# Designing a nanobody against a bacterial WYL domain-containing protein

Target sequence: MYDGTKEKVTLLCKNELMNYIVDKFGDEVETSPTDDSHFKAVVEVSVSQTFFAWVFQFNGEVKVTNPSAVVSRYREMLENALK

Starting nanobody, numbered sequentially along the chain: QVQLQESGGGLVQAGGSLRLSCAASGNIYIINLMGWYRQAPGKERELVASILISGYTNYADSVKGRFTISRDNAKNTVYLQMNSLKPEDTAVYYCAATGGSVRVRGAHREEVYDYWGQGTQVTVSS

A model of the two together, with the target as the first chain:
Amino acid sequence: MYDGTKEKVTLLCKNELMNYIVDKFGDEVETSPTDDSHFKAVVEVSVSQTFFAWVFQFNGEVKVTNPSAVVSRYREMLENALK
Amino acid sequence: QVQLQESGGGLVQAGGSLRLSCAASGNIYIINLMGWYRQAPGKERELVASILISGYTNYADSVKGRFTISRDNAKNTVYLQMNSLKPEDTAVYYCAATGGSVRVRGAHREEVYDYWGQGTQVTVSS
Repeated sequence: MYDGTKEKVTLLCKNELMNYIVDKFGDEVETSPTDDSHFKAVVEVSVSQTFFAWVFQFNGEVKVTNPSAVVSRYREMLENALK
Repeated sequence: QVQLQESGGGLVQAGGSLRLSCAASGNIYIINLMGWYRQAPGKERELVASILISGYTNYADSVKGRFTISRDNAKNTVYLQMNSLKPEDTAVYYCAATGGSVRVRGAHREEVYDYWGQGTQVTVSS
């Protein structure tokens, strides 16, 4: 079922989480290392509270880094949760 | 530039084991993908196994359950443990690597790999 417009979102992930990224987004995901313990994954997603909840489950070991509008939306959700 | 040096090849009886190593040296920043290819006489070179810096692995169907790829990121070295060897595993085995972005599915494509070793012969006698 089509859920709306997908956006390209960049995730910064700990290496150990690669299987979760591939399980969620498939093996067409483009990845590149940022250092010896982290990689970036470029994913196409419908940006939603459900997507942010999925990111949140990793306790900060998956971070949204681009685009800035999506980063800001995730930051806002987190700030609201801490109020 | 990166140089790749394979070692560990040789002659072994069917059912035996060998462990291949490939060390990367030179001007190394980060190596994302390392892999092993093989080429038997008269056949095209094929992927055997690949491993991302993250530890994510892929294997050719013909070697699943018999071969294990691993890497030591601190040493920029990739290993291939080859168990239950068969005569059809006889080939020149090549180490390959790239530092750039890759699609996980794209690890089977030779053009993804920027660096290649000279190869090491593995011969499995019946």

All structures and binding effects here are computational predictions, not laboratory measurements.

## Design 1

Problem: What do the nanobody mutations S54T, R105G and G106L do together?

Solution: The design is predicted to bind more tightly and becomes the running best. In CDR2, T54 keeps serine's contacts with target N15 and M18 and adds F39, plausibly through its extra methyl group. In CDR3, G105 keeps a backbone hydrogen bond to target D27 but gives up the salt bridges to D27 and E28, while L106 makes no steady contact. No single mutation can be credited.

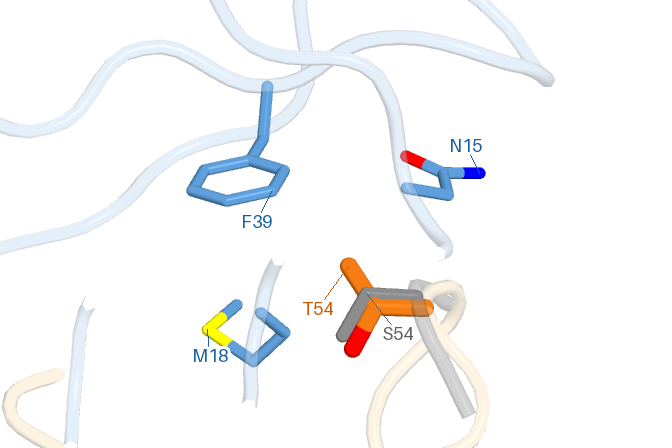
S54T beside target N15, M18 and F39, with the old side chain gray, the new one orange and target residues blue. Each close-up shows one of several predicted models, with close polar atoms joined by dashes; the text follows the consensus of the predictions, so the two can differ.

## Design 2

Problem: How does the running best respond to Y29R, S101N, V102S and R103H?

Solution: Predicted binding is far worse, with no reliable pose. The CDR3 mutations alter a stretch that lay along target E28, E30 and T31, but the cause cannot be isolated.

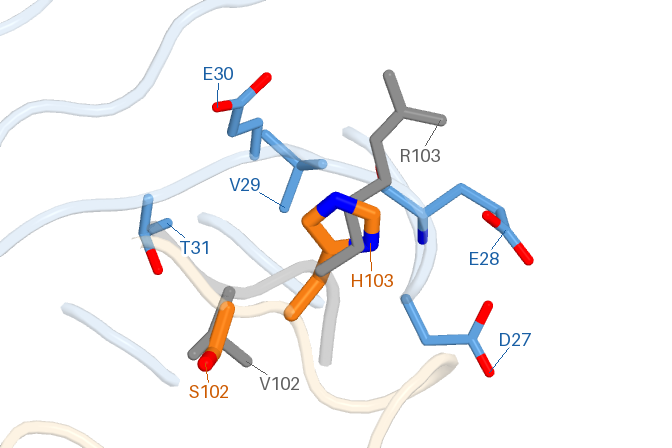
R103H and V102S near target D27 through T31.

## Design 3

Problem: What about L52H, I53E, S101H and V104Y?

Solution: This design is predicted to bind far more weakly, and its placement is uncertain. I53E puts a negative charge near target D35 and D36, and V104Y adds bulk where valine sat against target D27. Either might hurt.

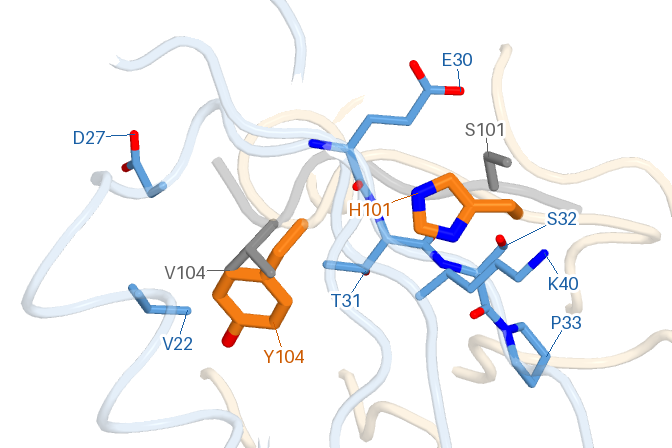
V104Y and S101H laid onto the earlier design's pose, near target V22, D27 and E30 through P33.

## Design 4

Problem: What does S101A do alone?

Solution: Predicted binding is about the same, so the running best stays. Alanine loses serine's hydrogen bond to target E30 but still rests against it, suggesting that the hydroxyl contributes little.

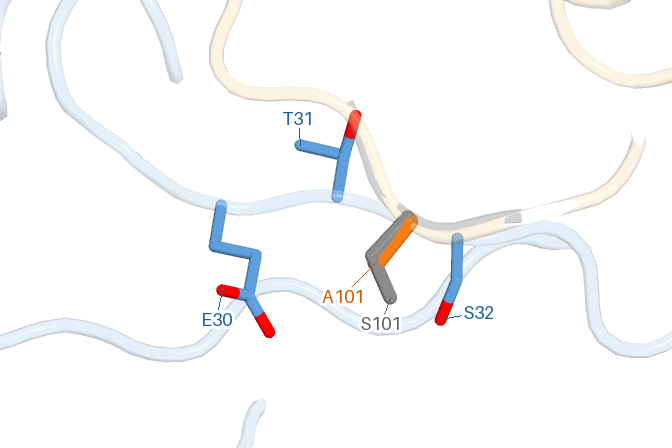
S101A beside target E30, T31 and S32.

## Design 5

Problem: How do the conservative mutations T54S, T98S and E111D fare?

Solution: The nanobody is predicted to bind worse. S54 loses target F39, although its neighbor I53 now rests on target D36. Positions 98 and 111 make no steady contact before or after, so the missing methyl at 54 is a plausible but unproven cause.

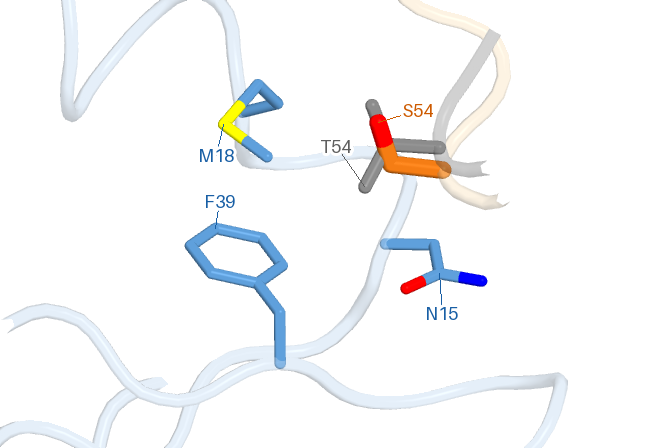
T54S beside target N15, M18 and F39.

## Design 6

Problem: What follows from T54H, S101Y and G105Y?

Solution: The design is predicted to bind far worse, and no dependable pose emerges. Rings replace small residues facing target M18, E30 and D27, which may crowd the interface.

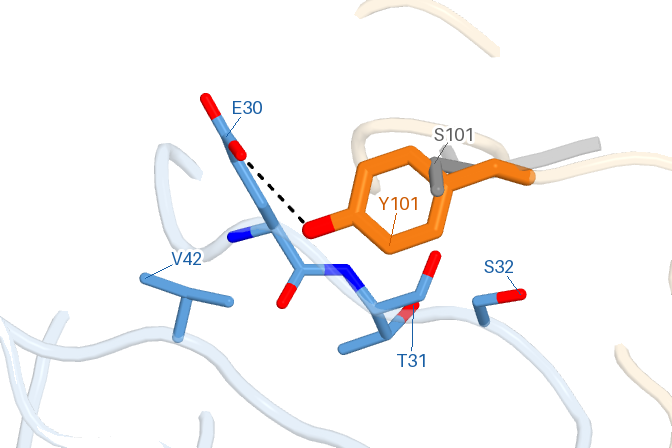
S101Y near target E30, T31, S32 and V42.

## Design 7

Problem: What is the effect of R103G alone?

Solution: It is predicted to bind more weakly. Arginine lay against target E28 and E30, whereas glycine only grazes that stretch. The nanobody's V104 regains a backbone hydrogen bond to target V29, lost in design 1, but apparently this cannot replace the side chain.

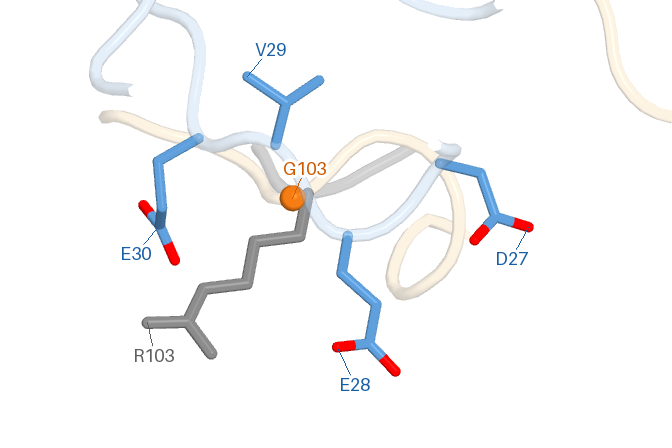
R103G beside target D27 through E30.

## Design 8

Problem: What happens with G100K, V102T and R103S?

Solution: Predicted binding is worse. T102 keeps valine's hydrogen bonds to target T31, and K100 makes no steady contact. S103 touches target E28 and hydrogen-bonds to the D27 backbone but loses E30, which may explain the drop.

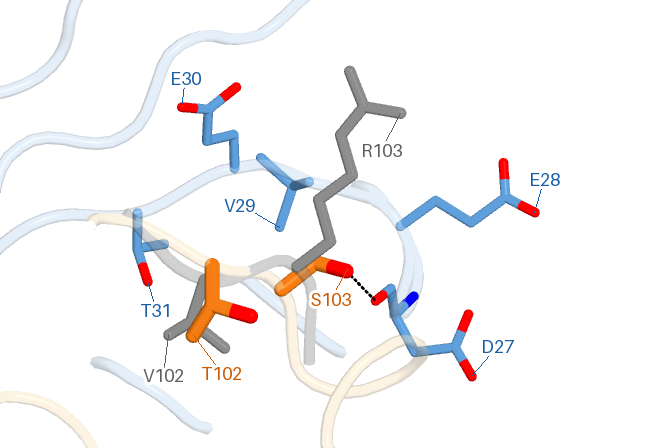
R103S and V102T along target D27 through T31.

## Design 9

Problem: How do I53V, G99T, V102T and R103N compare with the running best?

Solution: The combination is predicted to bind far more weakly. V53 settles onto target P33, which position 99 no longer brushes. T102 keeps only its backbone-to-backbone bond with target T31, and N103 bonds to the E28 backbone but leaves E30. These shifts do not clearly explain so large a loss.

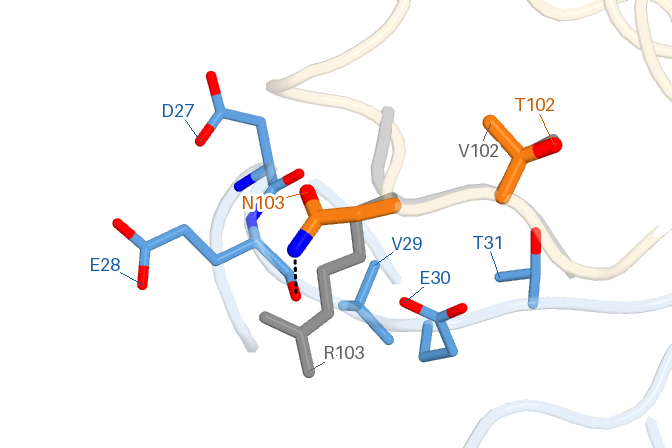
R103N and V102T along target D27 through T31.

## Design 10

Problem: What comes of Y29V, I30Y, G99S and S101L?

Solution: This nanobody is predicted to bind far worse. In CDR1, Y30 adds target D36 to isoleucine's P33 and D35 contacts, and in CDR3, R103 gains a salt bridge to target E30. L101 loses the hydrogen bond to E30, and positions 29 and 99 lose faint contacts. The contacts leave the drop largely unexplained.

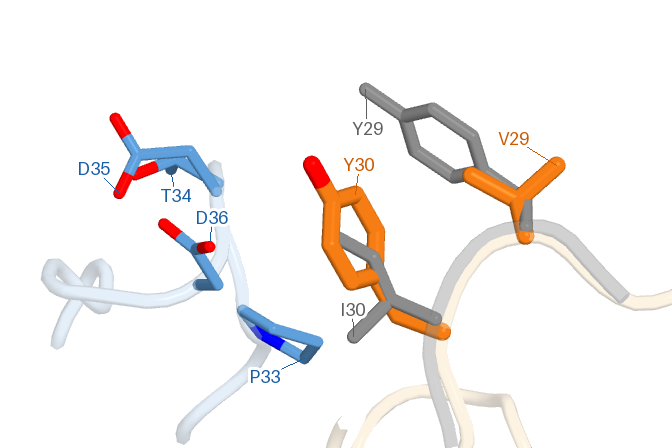
I30Y and Y29V near target P33 through D36.

## Design 11

Problem: What do S101D, V102T and R103Q do?

Solution: Predicted binding is far weaker, without a trustworthy pose. Adding a negative charge and removing a positive one beside target E28 and E30 may make this acidic surface repel the loop.

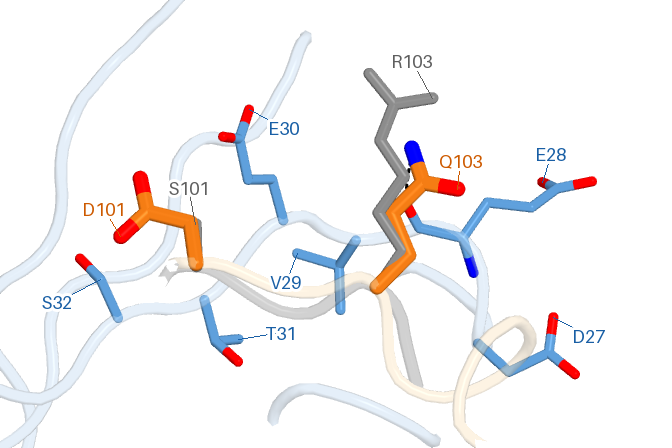
R103Q and S101D near target D27 through S32.

## Design 12

Problem: How does the combination S101A, R103Y, G105R and A107I fare?

Solution: It is predicted to bind better and becomes the running best. Y103 spans target E28, V29 and E30, adding V29 to arginine's contacts. The restored R105 lies against target D27 and E28 and forms a salt bridge with E28. A101 stays on target E30, and I107 makes no steady contact.

Other nanobody residues shift too. N32 hydrogen-bonds to the target's T31 backbone, I53 rests on P33, and V104 switches its backbone bond from D27 to V29. Y56 loses target N19, and V102 keeps only its backbone-to-backbone bond with T31.

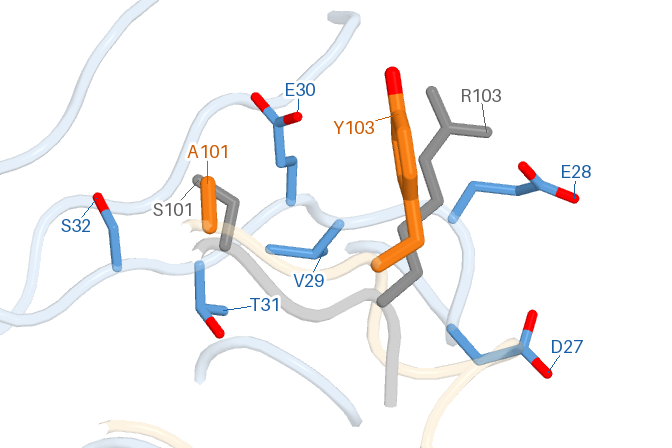
R103Y and S101A along target D27 through S32.

## Design 13

Problem: What does Y103H do to the new running best?

Solution: The design is predicted to bind far more weakly. Histidine keeps target E30 but loses E28 and V29. As the only mutation, it suggests that tyrosine's longer reach across this stretch matters greatly.

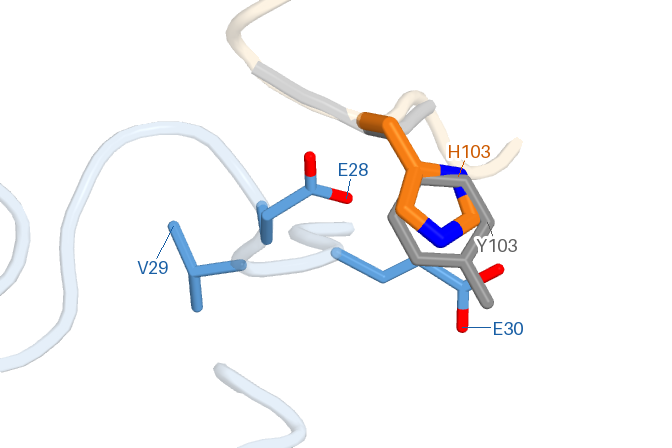
Y103H beside target E28, V29 and E30.

## Design 14

Problem: What about the reversion A101S?

Solution: Predicted binding is essentially unchanged, and A101 stays. Both residues simply rest on target E30, and they appear interchangeable, as in design 4.

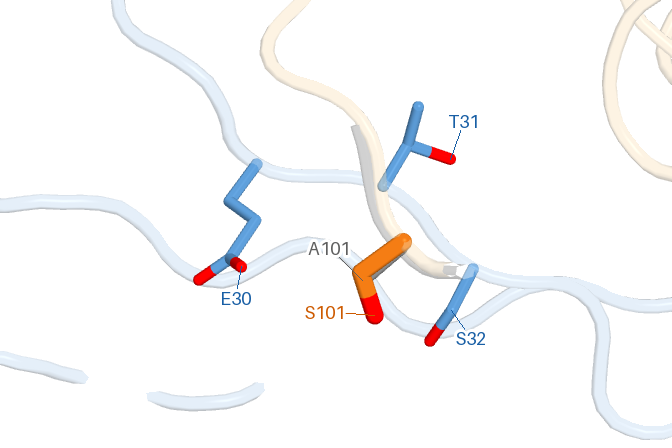
A101S beside target E30, T31 and S32.

## Design 15

Problem: What results from I30L, N32D, G99Y and G100I?

Solution: The nanobody is predicted to bind far worse, with no reliable pose. N32D removes the amide that may donate the hydrogen bond to target T31, and replacing both glycines could restrict how CDR3 bends.

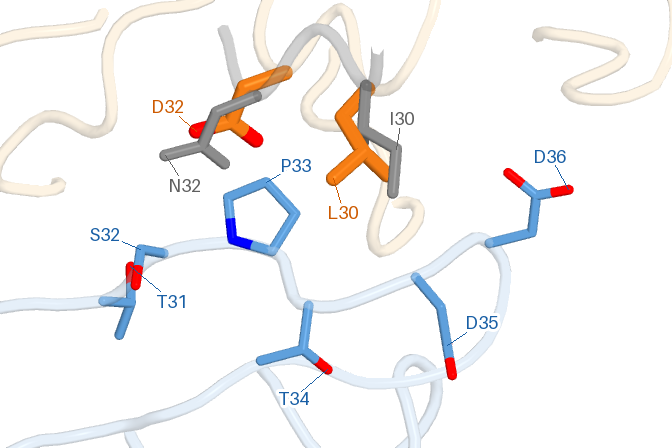
I30L and N32D near target T31 through D36.

## Design 16

Problem: How do the reversions T54S, A101S and Y103R fare together?

Solution: Predicted binding is far weaker. R103 forms a salt bridge with target E28 but loses tyrosine's contacts with V29 and E30. S54 keeps target N15, M18 and F39 this time, and A101S was neutral alone, so position 103 is the likeliest cause.

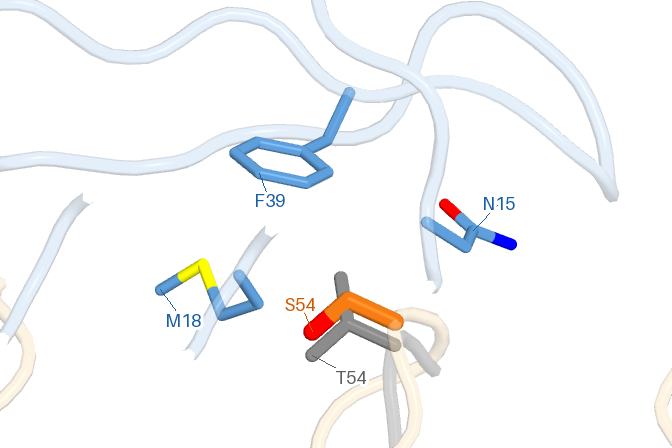
T54S beside target N15, M18 and F39.

## Design 17

Problem: What is the effect of Y56F, A101Q, V102I and Y103W?

Solution: The design is predicted to bind worse. F56 still touches target M18 and V22, I102 keeps the backbone bond to T31, and W103 covers E28 through E30. Q101 adds target S32 to its E30 contact, so lost contacts do not account for the result.

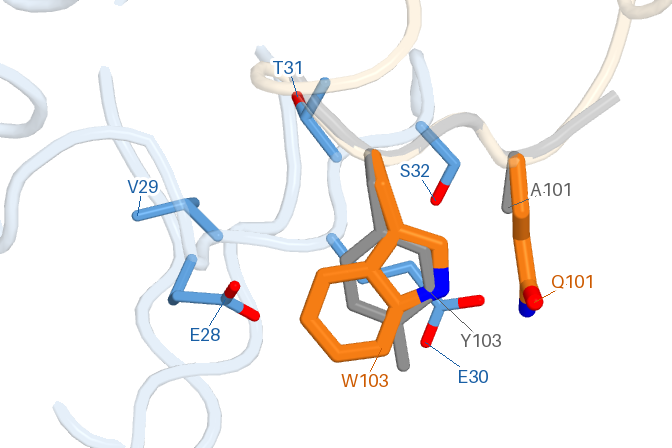
Y103W and A101Q along target E28 through S32.

## Design 18

Problem: What does T98L do alone?

Solution: It is predicted to bind more tightly and becomes the running best. Neither residue makes steady contact with the target, so the contacts offer no explanation. Leucine may help by supporting the shape of CDR3.

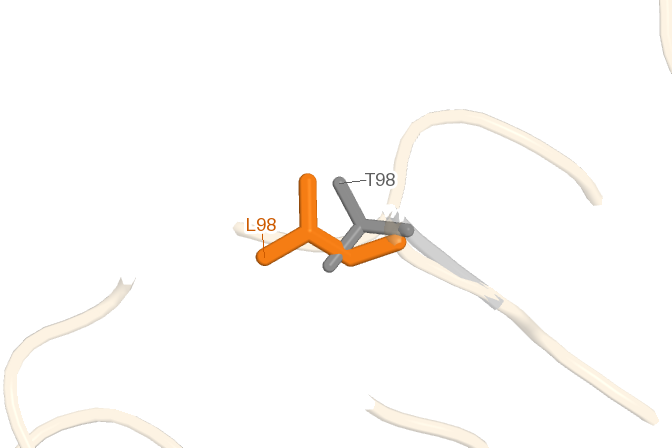
T98L, with no target residue close enough to be drawn.

## The final design

Design 18 is the best overall and is predicted to bind far better than the start, with a confidently modelled interface. It carries S54T, T98L, S101A, R103Y, G106L and A107I, with R105 restored.

Final sequence: QVQLQESGGGLVQAGGSLRLSCAASGNIYIINLMGWYRQAPGKERELVASILITGYTNYADSVKGRFTISRDNAKNTVYLQMNSLKPEDTAVYYCAALGGAVYVRLIHREEVYDYWGQGTQVTVSS

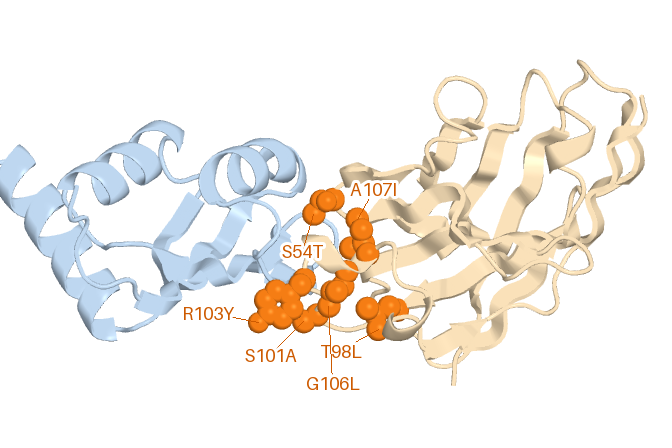
The final complex, with the target pale blue, the nanobody pale orange and side chains that differ from the start as orange spheres.

## What this target wants from a binder

The predictions favor a CDR3 that runs along target D27 through T31, held by backbone hydrogen bonds from V102, V104 and R105. Tyrosine is favored at nanobody position 103, where it covers target E28, V29 and E30. Position 101 suits a small alanine or serine. Arginine at 105 complements the acidic D27 and E28, though design 1 improved without it. Leucine at 98 is favored despite making no steady contact.

In CDR2, the favored design places T54 against target N15, M18 and F39, and aromatic Y56 against M18 and V22. Hydrophobic I30 and I53 sit on target P33, while N32 offers a hydrogen bond to the T31 backbone.

The predictions argue most directly against glycine or histidine at 103. Larger residues at 101, new acidic residues near the target's acidic patches and replacements for G99 or G100 also fared poorly, though only in combination with other mutations.